Designing a minibinder against a bacterial four-helix bundle protein

The target is a bacterial four-helix bundle protein, possibly one domain of a longer chain: MSEVERLLVKSFDFSVRITELIKYLERENKSFPLSGRLLECAAGIGVCMKQAASAGSMSFETNQKALSYASEAEYLLELMEKTEYLTEKQSRPILGDCRGLMSAIAALNIKQKGKD

The starting design is a 94-residue minibinder: SVSDEDPAGLSPSLLFLVTAYAAEEGDRELAEDVNEPAKKRLIREGTADDVEFVFDLFEEWLENVSDENRAFVRKLYASVKSDLSDVREERRAQ

Co-folded model of the target and the binder:
């Protein structure tokens, strides 16, 4: 399985996890005002990975777009923790997943820049 | 192949995440190539929170590292401690 295909799977799983998180918070009457944006960022990573998989490679521009979405998702998750929508214990595994995606996407970017 | 001045315009904290990812994928050359400019960027531009994030990253990484990678990760962390411990204390005091 190619690195892009692995990222496509991981990004989809991340979107699912974010969806489950938002549903949980709504059920607990703790709706985070920026939940819609968080979900858009998670899905944005997945769309970028799907475009790269269809193209057979990841362009620099698509990579940068995916990193931008992932960075914003990280920020929003950190904000949720700081504003007590999530405890540190709740946010840690989700942030771990987000940062795992970020690091893998960034590694591809570095490899591509070094080849050019 | 990786420029140590500005690898793809990435933040210092993200560069250390790339270091960890590369090492765990078995690409030790990439891990070392990113770790050095990441330290320089952290010293030059890192906030107190950025510095604490990096130390926390290495501590958590070592708690979960495979036997195969333990010595390598300790080497990278020793380099970080050597270069950044004084910076860490200075930024904590601010």
């Amino acid at each position: 399985m190619s690195e892009v295909e692995r990222l496509l799977v991981k990004s989809f799983d991340f979107s699912v996890r974010i969806t489950e998180l938002i549903k949980y918070l709504e059920r607990e009457n703790k709706s985070f005002p920026l939940s819609g944006r968080l979900l858009e960022c998670a899905a944005g990573i997945g769309v970028c990975m799907k475009q790269a998989a269809s193209a057979g490679s990841m362009s620099f521009e698509t990579n940068q777009k995916a990193l931008s979405y992932a960075s914003e998702a990280e920020y929003l998750l950190e904000l949720m923790e700081k504003t007590e929508y999530l405890t540190e214990k709740q946010s840690r595994p989700i942030l771990g997943d987000c940062r795992g995606l970020m690091s893998a996407i960034a590694a591809l970017n570095i490899k591509q820049k070094g080849k050019d | 192949s990786v420029s140590d001045e500005d690898p793809a315009g990435l933040s210092p904290s993200l560069l250390f995440l790339v270091t960890a990812y590369a090492a765990e994928e078995g690409d030790r050359e990439l891990a070392e190539d990113v770790n050095e400019p990441a330290k320089k960027r952290l010293i030059r531009e890192g906030t107190a929170d950025d510095v604490e994030f990096v130390f926390d990253l290495f501590e958590e990484w070592l708690e979960n590292v495979s036997d195969e990678n333990r010595a390598f990760v300790r080497k990278l962390y020793a380099s970080v401690k050597s270069d950044l411990s004084d910076v860490r204390e200075e930024r904590r005091a601010q």

The site is a helical surface, mostly between target R92 and K111. From the binder's first helix, L14 meets target M102 and A106, L17 meets target R99, V18 covers target A106, A107 and I110, and Y21 lies on target S103, A104 and A107. Binder V2 and L10 also reach target I110, and binder L30 rests on target K111. Binder E25 and E60 form salt bridges with target R6 and R92, respectively.

All structures and effects on binding here are computed, not measured. Each variant is made from the working design, the best so far, and compared with it. Substitutions always refer to the binder.

Y21I/L30Q replaces the tyrosine over target S103, A104 and A107 and the second-helix leucine on target K111. The pair is predicted to impair binding and is dropped. The model cannot place the binder reliably. Losing the flat ring or making position 30 polar could each be responsible.

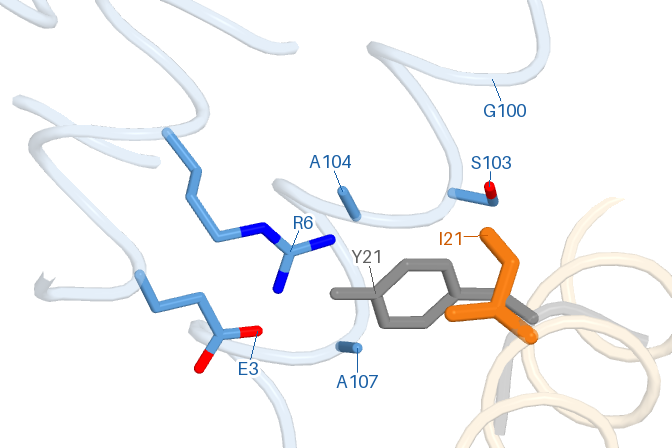
Y21I is overlaid on the earlier pose near target S103, A104 and A107, with the old side chain gray, the new one orange and target residues blue. Each close-up shows one of several predicted models, with close polar atoms joined by dashes; the text goes by what most predictions agree on, which may be fewer bonds.

S13R changes a first-helix serine that has no consistent target contact. By the model, this variant is more likely to bind, and it becomes the working design. The arginine lies near target R99, where like charges should repel, so the contacts do not explain the gain.

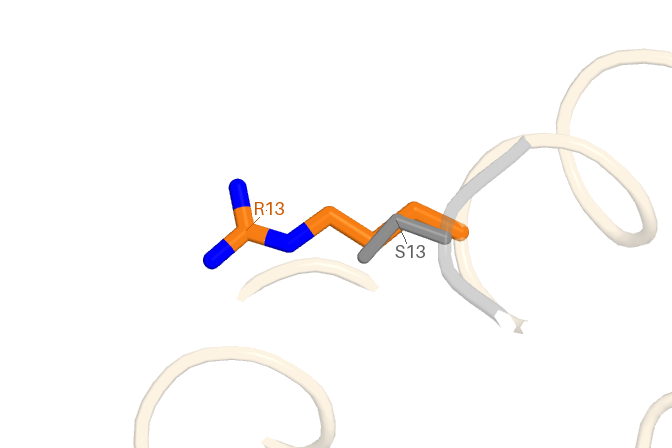
S13R is shown with no target residue near enough to draw.

L17K/E60D alters the leucine against target R99 and a third-helix glutamate that now only grazes target R92. Predicted binding falls sharply, and neither substitution is kept. No dependable pose emerges. A lysine beside an arginine plausibly trades nonpolar packing for repulsion, although E60D may contribute.

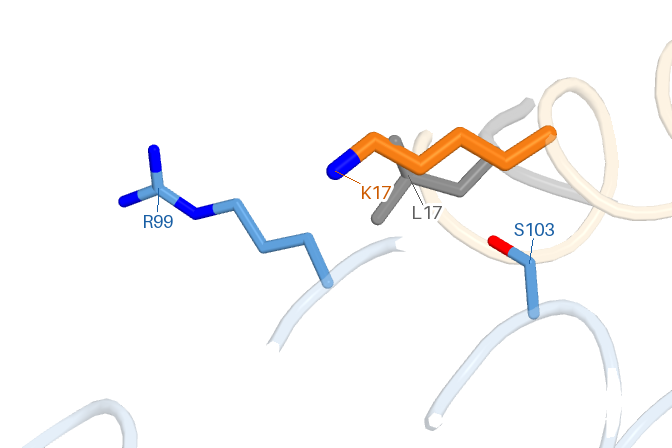
L17K is shown beside target R99 and S103.

A8I/V34I enlarges a loop alanine that brushes target F60, Q64, N109 and K113, and a second-helix valine resting on target I110. The model finds binding less likely, so the working design stands. Binder I8 only skims target I110 and K113, and binder I34 has little contact with target I110. The extra bulk apparently brings no closer fit.

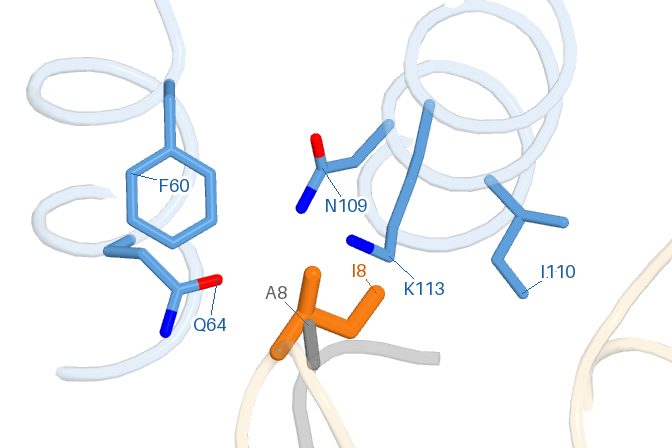
A8I is shown with target F60, Q64, N109, I110 and K113.

A8S/L17D changes the same lightly touching alanine and the leucine on target R99. This is predicted to impair binding and is set aside. Binder S8 brushes target N109 and K113, while D17 leaves target R99 and merely grazes target S103. Binder V18 loses target S103, and the E25 salt bridge to target R6 disappears. An opposite charge seems a poor replacement for packing against the arginine.

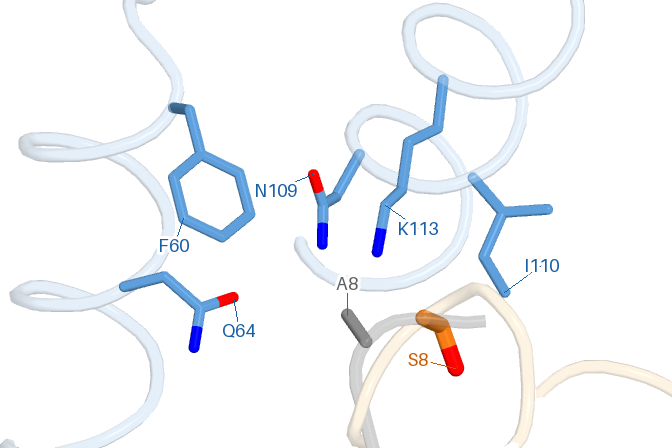
A8S appears among target F60, Q64, N109, I110 and K113.

A8L/F53Y puts leucine at that loop position and adds a hydroxyl to the third-helix phenylalanine lying on target R99. The variant is less likely to bind, by the model, and is discarded. Binder L8 does settle against target F60 and N109, and V2 gains contact with target I110, but Y53 hardly reaches target R99. That loss may outweigh the gains.

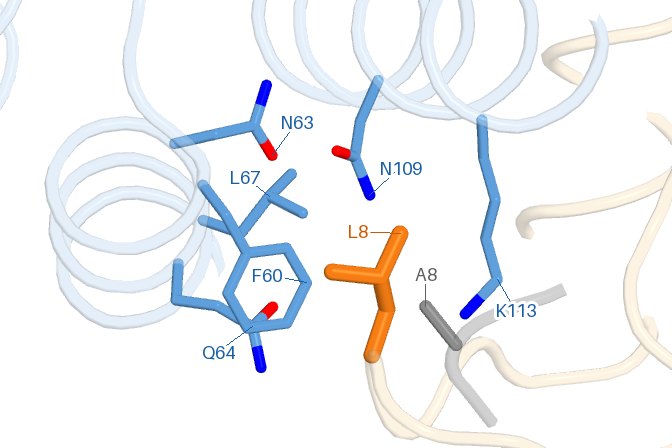
A8L is shown with target residues including F60 and N109.

V18L/Y21E changes the valine covering target S103, A106, A107 and I110, and the tyrosine that lies on target S103, A104 and A107 and now hydrogen-bonds to target E3. A large predicted loss of binding rules the pair out. The binder's placement becomes uncertain. Leucine may crowd a close fit, and glutamate would put charge against small, uncharged residues.

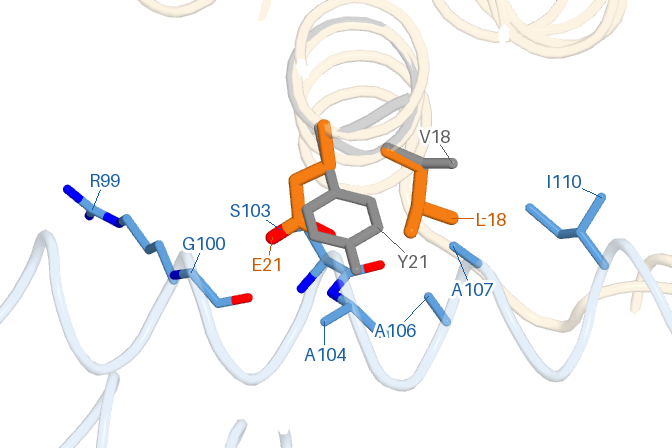
V18L and Y21E are overlaid on the earlier pose beside target S103, A104, A106, A107 and I110.

Y21P changes only that tyrosine, with its packing and its hydrogen bond to target E3. It is predicted to impair binding severely and is rejected. The model finds no convincing arrangement. Proline removes the aromatic ring and lacks the backbone NH used in helical hydrogen bonding, so it probably distorts the main binding helix.

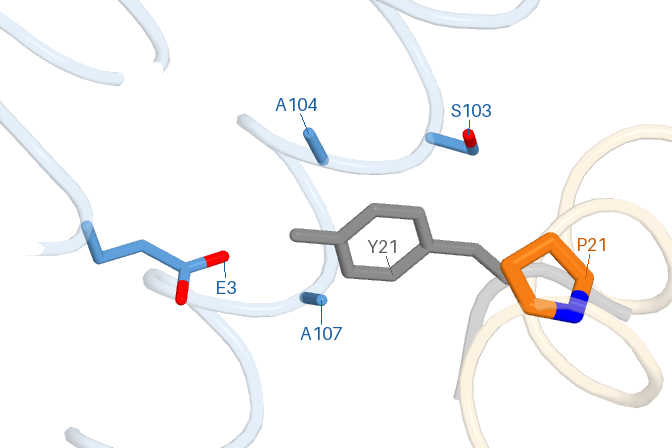
Y21P is overlaid on the earlier pose near target E3, S103, A104 and A107.

L10M/D27S alters two loop residues, a leucine against target I110 and an aspartate just touching target K111. Modelled binding worsens, and the working design is unchanged. Without a reliable pose the cause is unclear, though flexible methionine may hold the loop less firmly.

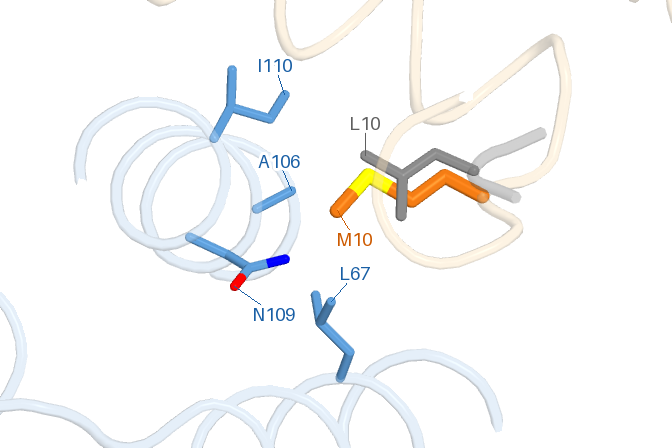
L10M is shown with target L67, A106, N109 and I110.

L10Y/Y21H replaces the same leucine on target I110 and the tyrosine spanning target E3, S103, A104 and A107. The pair is predicted to improve binding, and both substitutions are carried forward. Binder Y10 lies against target L67, A106 and I110 and hydrogen-bonds to target N109. Binder H21 retains only target S103 and A104, and the E25 salt bridge to target R6 is lost. The broader reach of Y10 is a plausible explanation, but the two effects are not separated.

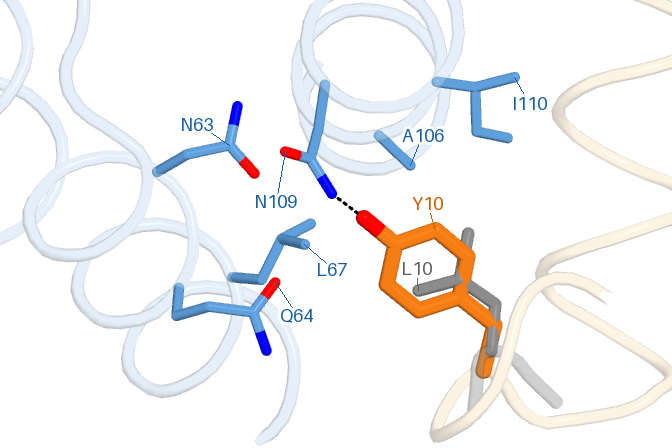
L10Y is shown with target L67, A106, N109 and I110 among its neighbours.

Y10F/R13F removes the hydroxyl from the tyrosine bonded to target N109 and replaces an arginine that now has no lasting target contact. The model rates binding far less likely, so both are dropped. No trustworthy pose remains. The missing hydrogen bond may matter, as may exchanging a charged side chain for an oily one.

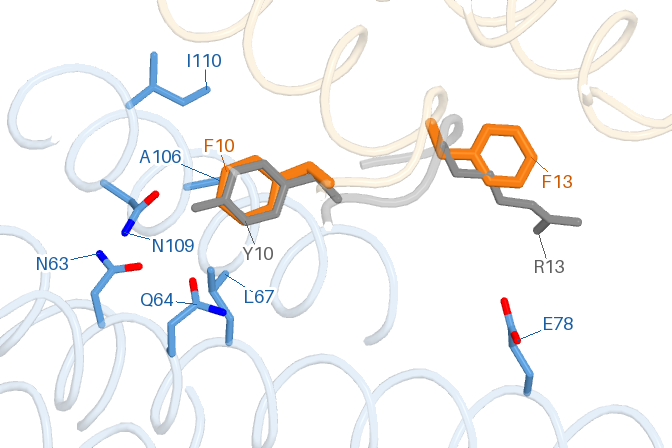
Y10F and R13F appear with target residues including L67, E78, N109 and I110.

L17E/H21Y changes the leucine on target R99 and returns the histidine on target S103 and A104 to tyrosine. Predicted binding declines, and the variant is not kept. Binder Y21 regains target A107, but E17 only brushes target S103. Binder V18 also loses target A106, and L30 loses target K111. As with aspartate, an acid at position 17 seems to sacrifice packing without earning a salt bridge.

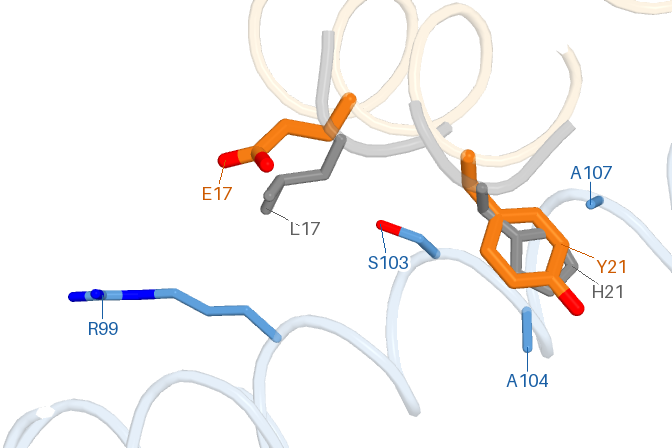
L17E and H21Y are shown beside target R99, S103, A104 and A107.

V2Y/L17Y replaces a loop valine that now grazes target I110 and, again, the leucine on target R99. The substitutions are predicted to impair binding greatly and are abandoned. Yet binder Y2 rests on target I110, and Y17 both contacts and hydrogen-bonds to target R99. These contacts do not account for the loss.

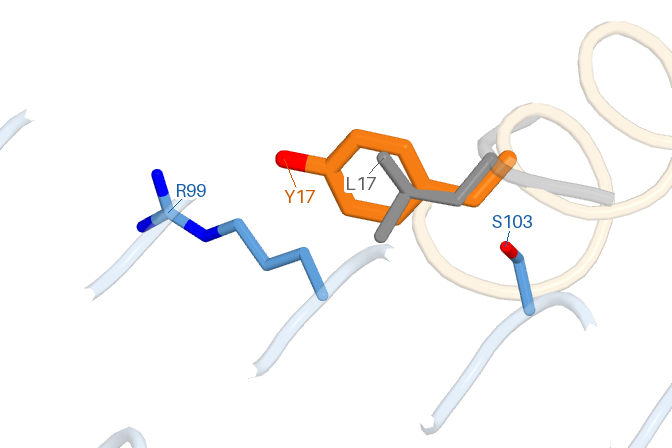
L17Y is shown with target R99 and S103.

S1N/V18L changes the terminal serine, which has no regular partner, and the valine over target S103, A106, A107 and I110. By the model, this variant is much less likely to bind, and it is rejected. Its pose is uncertain. Both variants containing V18L fare badly, suggesting little room for a longer side chain, although neither tests it alone.

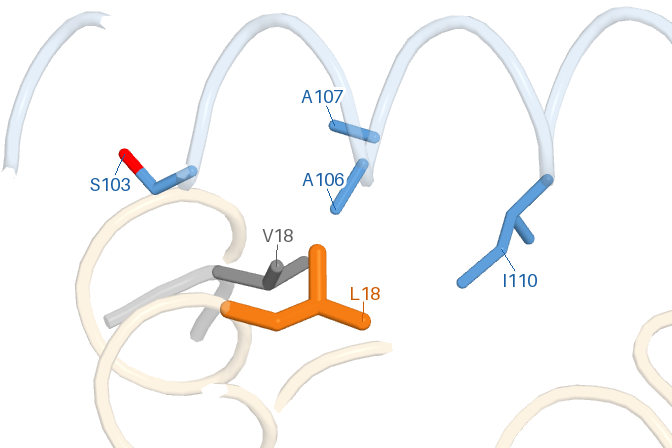
V18L is shown against target S103, A106, A107 and I110.

E5Y/R13Y introduces tyrosines at a loop position and a first-helix position, neither in steady contact with the target. Predicted binding drops steeply, leaving the working design as it is. Binder Y5 meets target I110, while Y13 lies on target E74 and hydrogen-bonds to target E74 and R99. The added contacts leave the outcome unexplained.

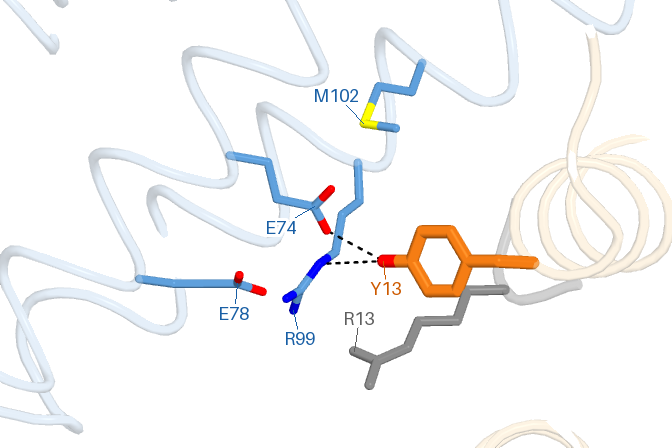
R13Y is shown with target E74, E78, R99 and M102.

D6L/V65A changes two loop residues without persistent target contacts. The model makes binding more likely, and this becomes the working design. Binder L6 now rests on target I110, while A65 still has no partner. Covering an isoleucine with another nonpolar side chain is a reasonable source of the gain, though an indirect effect of V65A is possible.

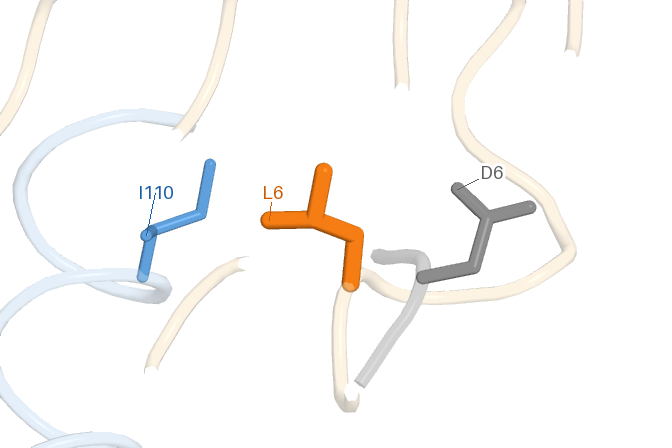
D6L is shown beside target I110, with the earlier binder overlaid on the variant's pose.

L6K/Y10H replaces that leucine on target I110 and the tyrosine that covers target L67, A106 and I110 and now hydrogen-bonds to target N63 and N109. It is predicted to impair binding heavily and is discarded. Binder K6 holds no contact, H10 keeps only target L67, and L14 loses a contact with target L67. The loop probably gives up both its nonpolar cover and its polar anchoring.

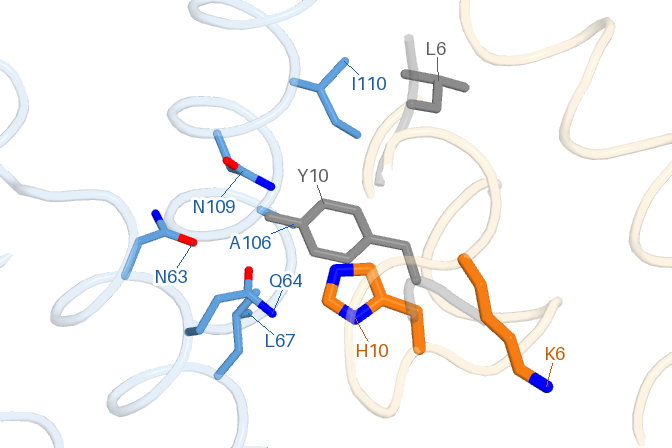
L6K and Y10H appear with target residues including N63, L67, N109 and I110.

N35F/K75R alters residues in the second and fourth helices, neither consistently touching the target. Predicted binding improves, and both substitutions join the working design. Neither new side chain makes a steady target contact, and binder L14 loses target L67, so the interface offers no explanation. An effect on the binder's own fold is conceivable.

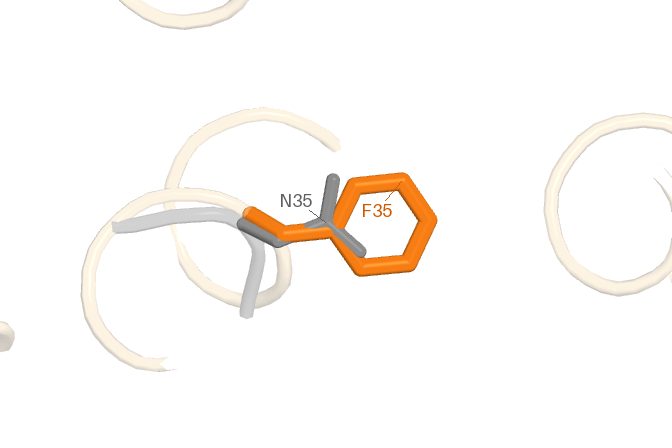
N35F is shown with no target residue close enough to include.

L15F/F53S changes a first-helix leucine that skims target I110 and the phenylalanine on target R99. The variant is far less likely to bind, by the model, and is not adopted. Binder F15 presses on target I110, but S53 loses target R99. Binder P7 gains target I110 and K113, and Y10 gains target Q64, while L6 and Y10 lose target I110 and V18 loses target A106. The new ring may displace existing packing, while serine is probably too small to cover the arginine.

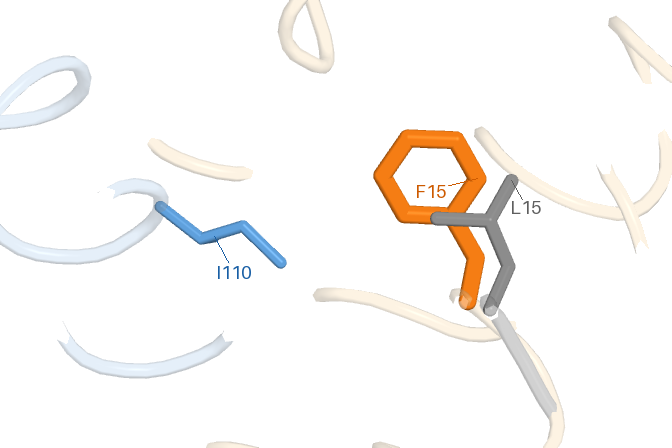
L15F is shown beside target I110.

The best design overall carries D6L/L10Y/S13R/Y21H/N35F/V65A/K75R. Its interface is modelled with confidence, and it is predicted to be far more likely to bind than the starting design.

Its sequence is: SVSDELPAGYSPRLLFLVTAHAAEEGDRELAEDVFEPAKKRLIREGTADDVEFVFDLFEEWLENASDENRAFVRRLYASVKSDLSDVREERRAQ

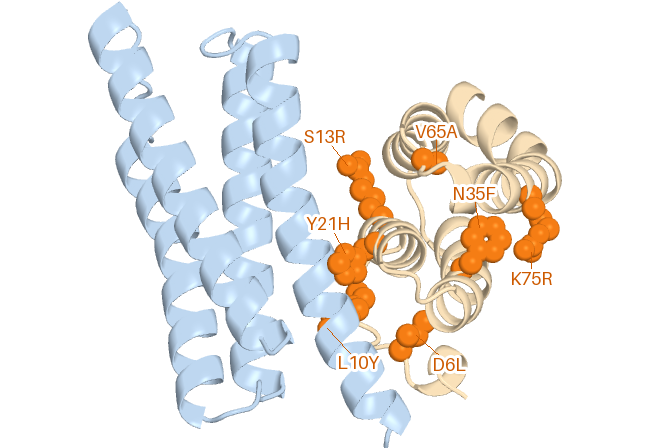
The final complex shows the target in pale blue and the binder in pale orange, with side chains that differ from the start as orange spheres.

The predictions favor nonpolar cover for target I110, supplied by binder L6, Y10, V18 and V34. Tyrosine suits position 10, where it also reaches target L67 and A106 and hydrogen-bonds to target N63 and N109. Along the first helix, they favor leucine at 14 against target M102 and A106, compact valine at 18, and a flat ring at 21, here histidine, over target S103 and A104. Target R99 is best met by nonpolar packing from binder L17 and F53, and target K111 by binder L30. Arginine at 13 is favored for reasons the contacts do not reveal.

The predictions argue against proline at 21. Less certainly, because the substitutions come in pairs, they also disfavor charge or tyrosine at 17, leucine at 18, isoleucine or glutamate at 21, aromatic residues at 13, lysine at 6, and the tested replacements of binder A8, Y10 and F53. Added contacts alone are a poor guide to predicted binding at this site.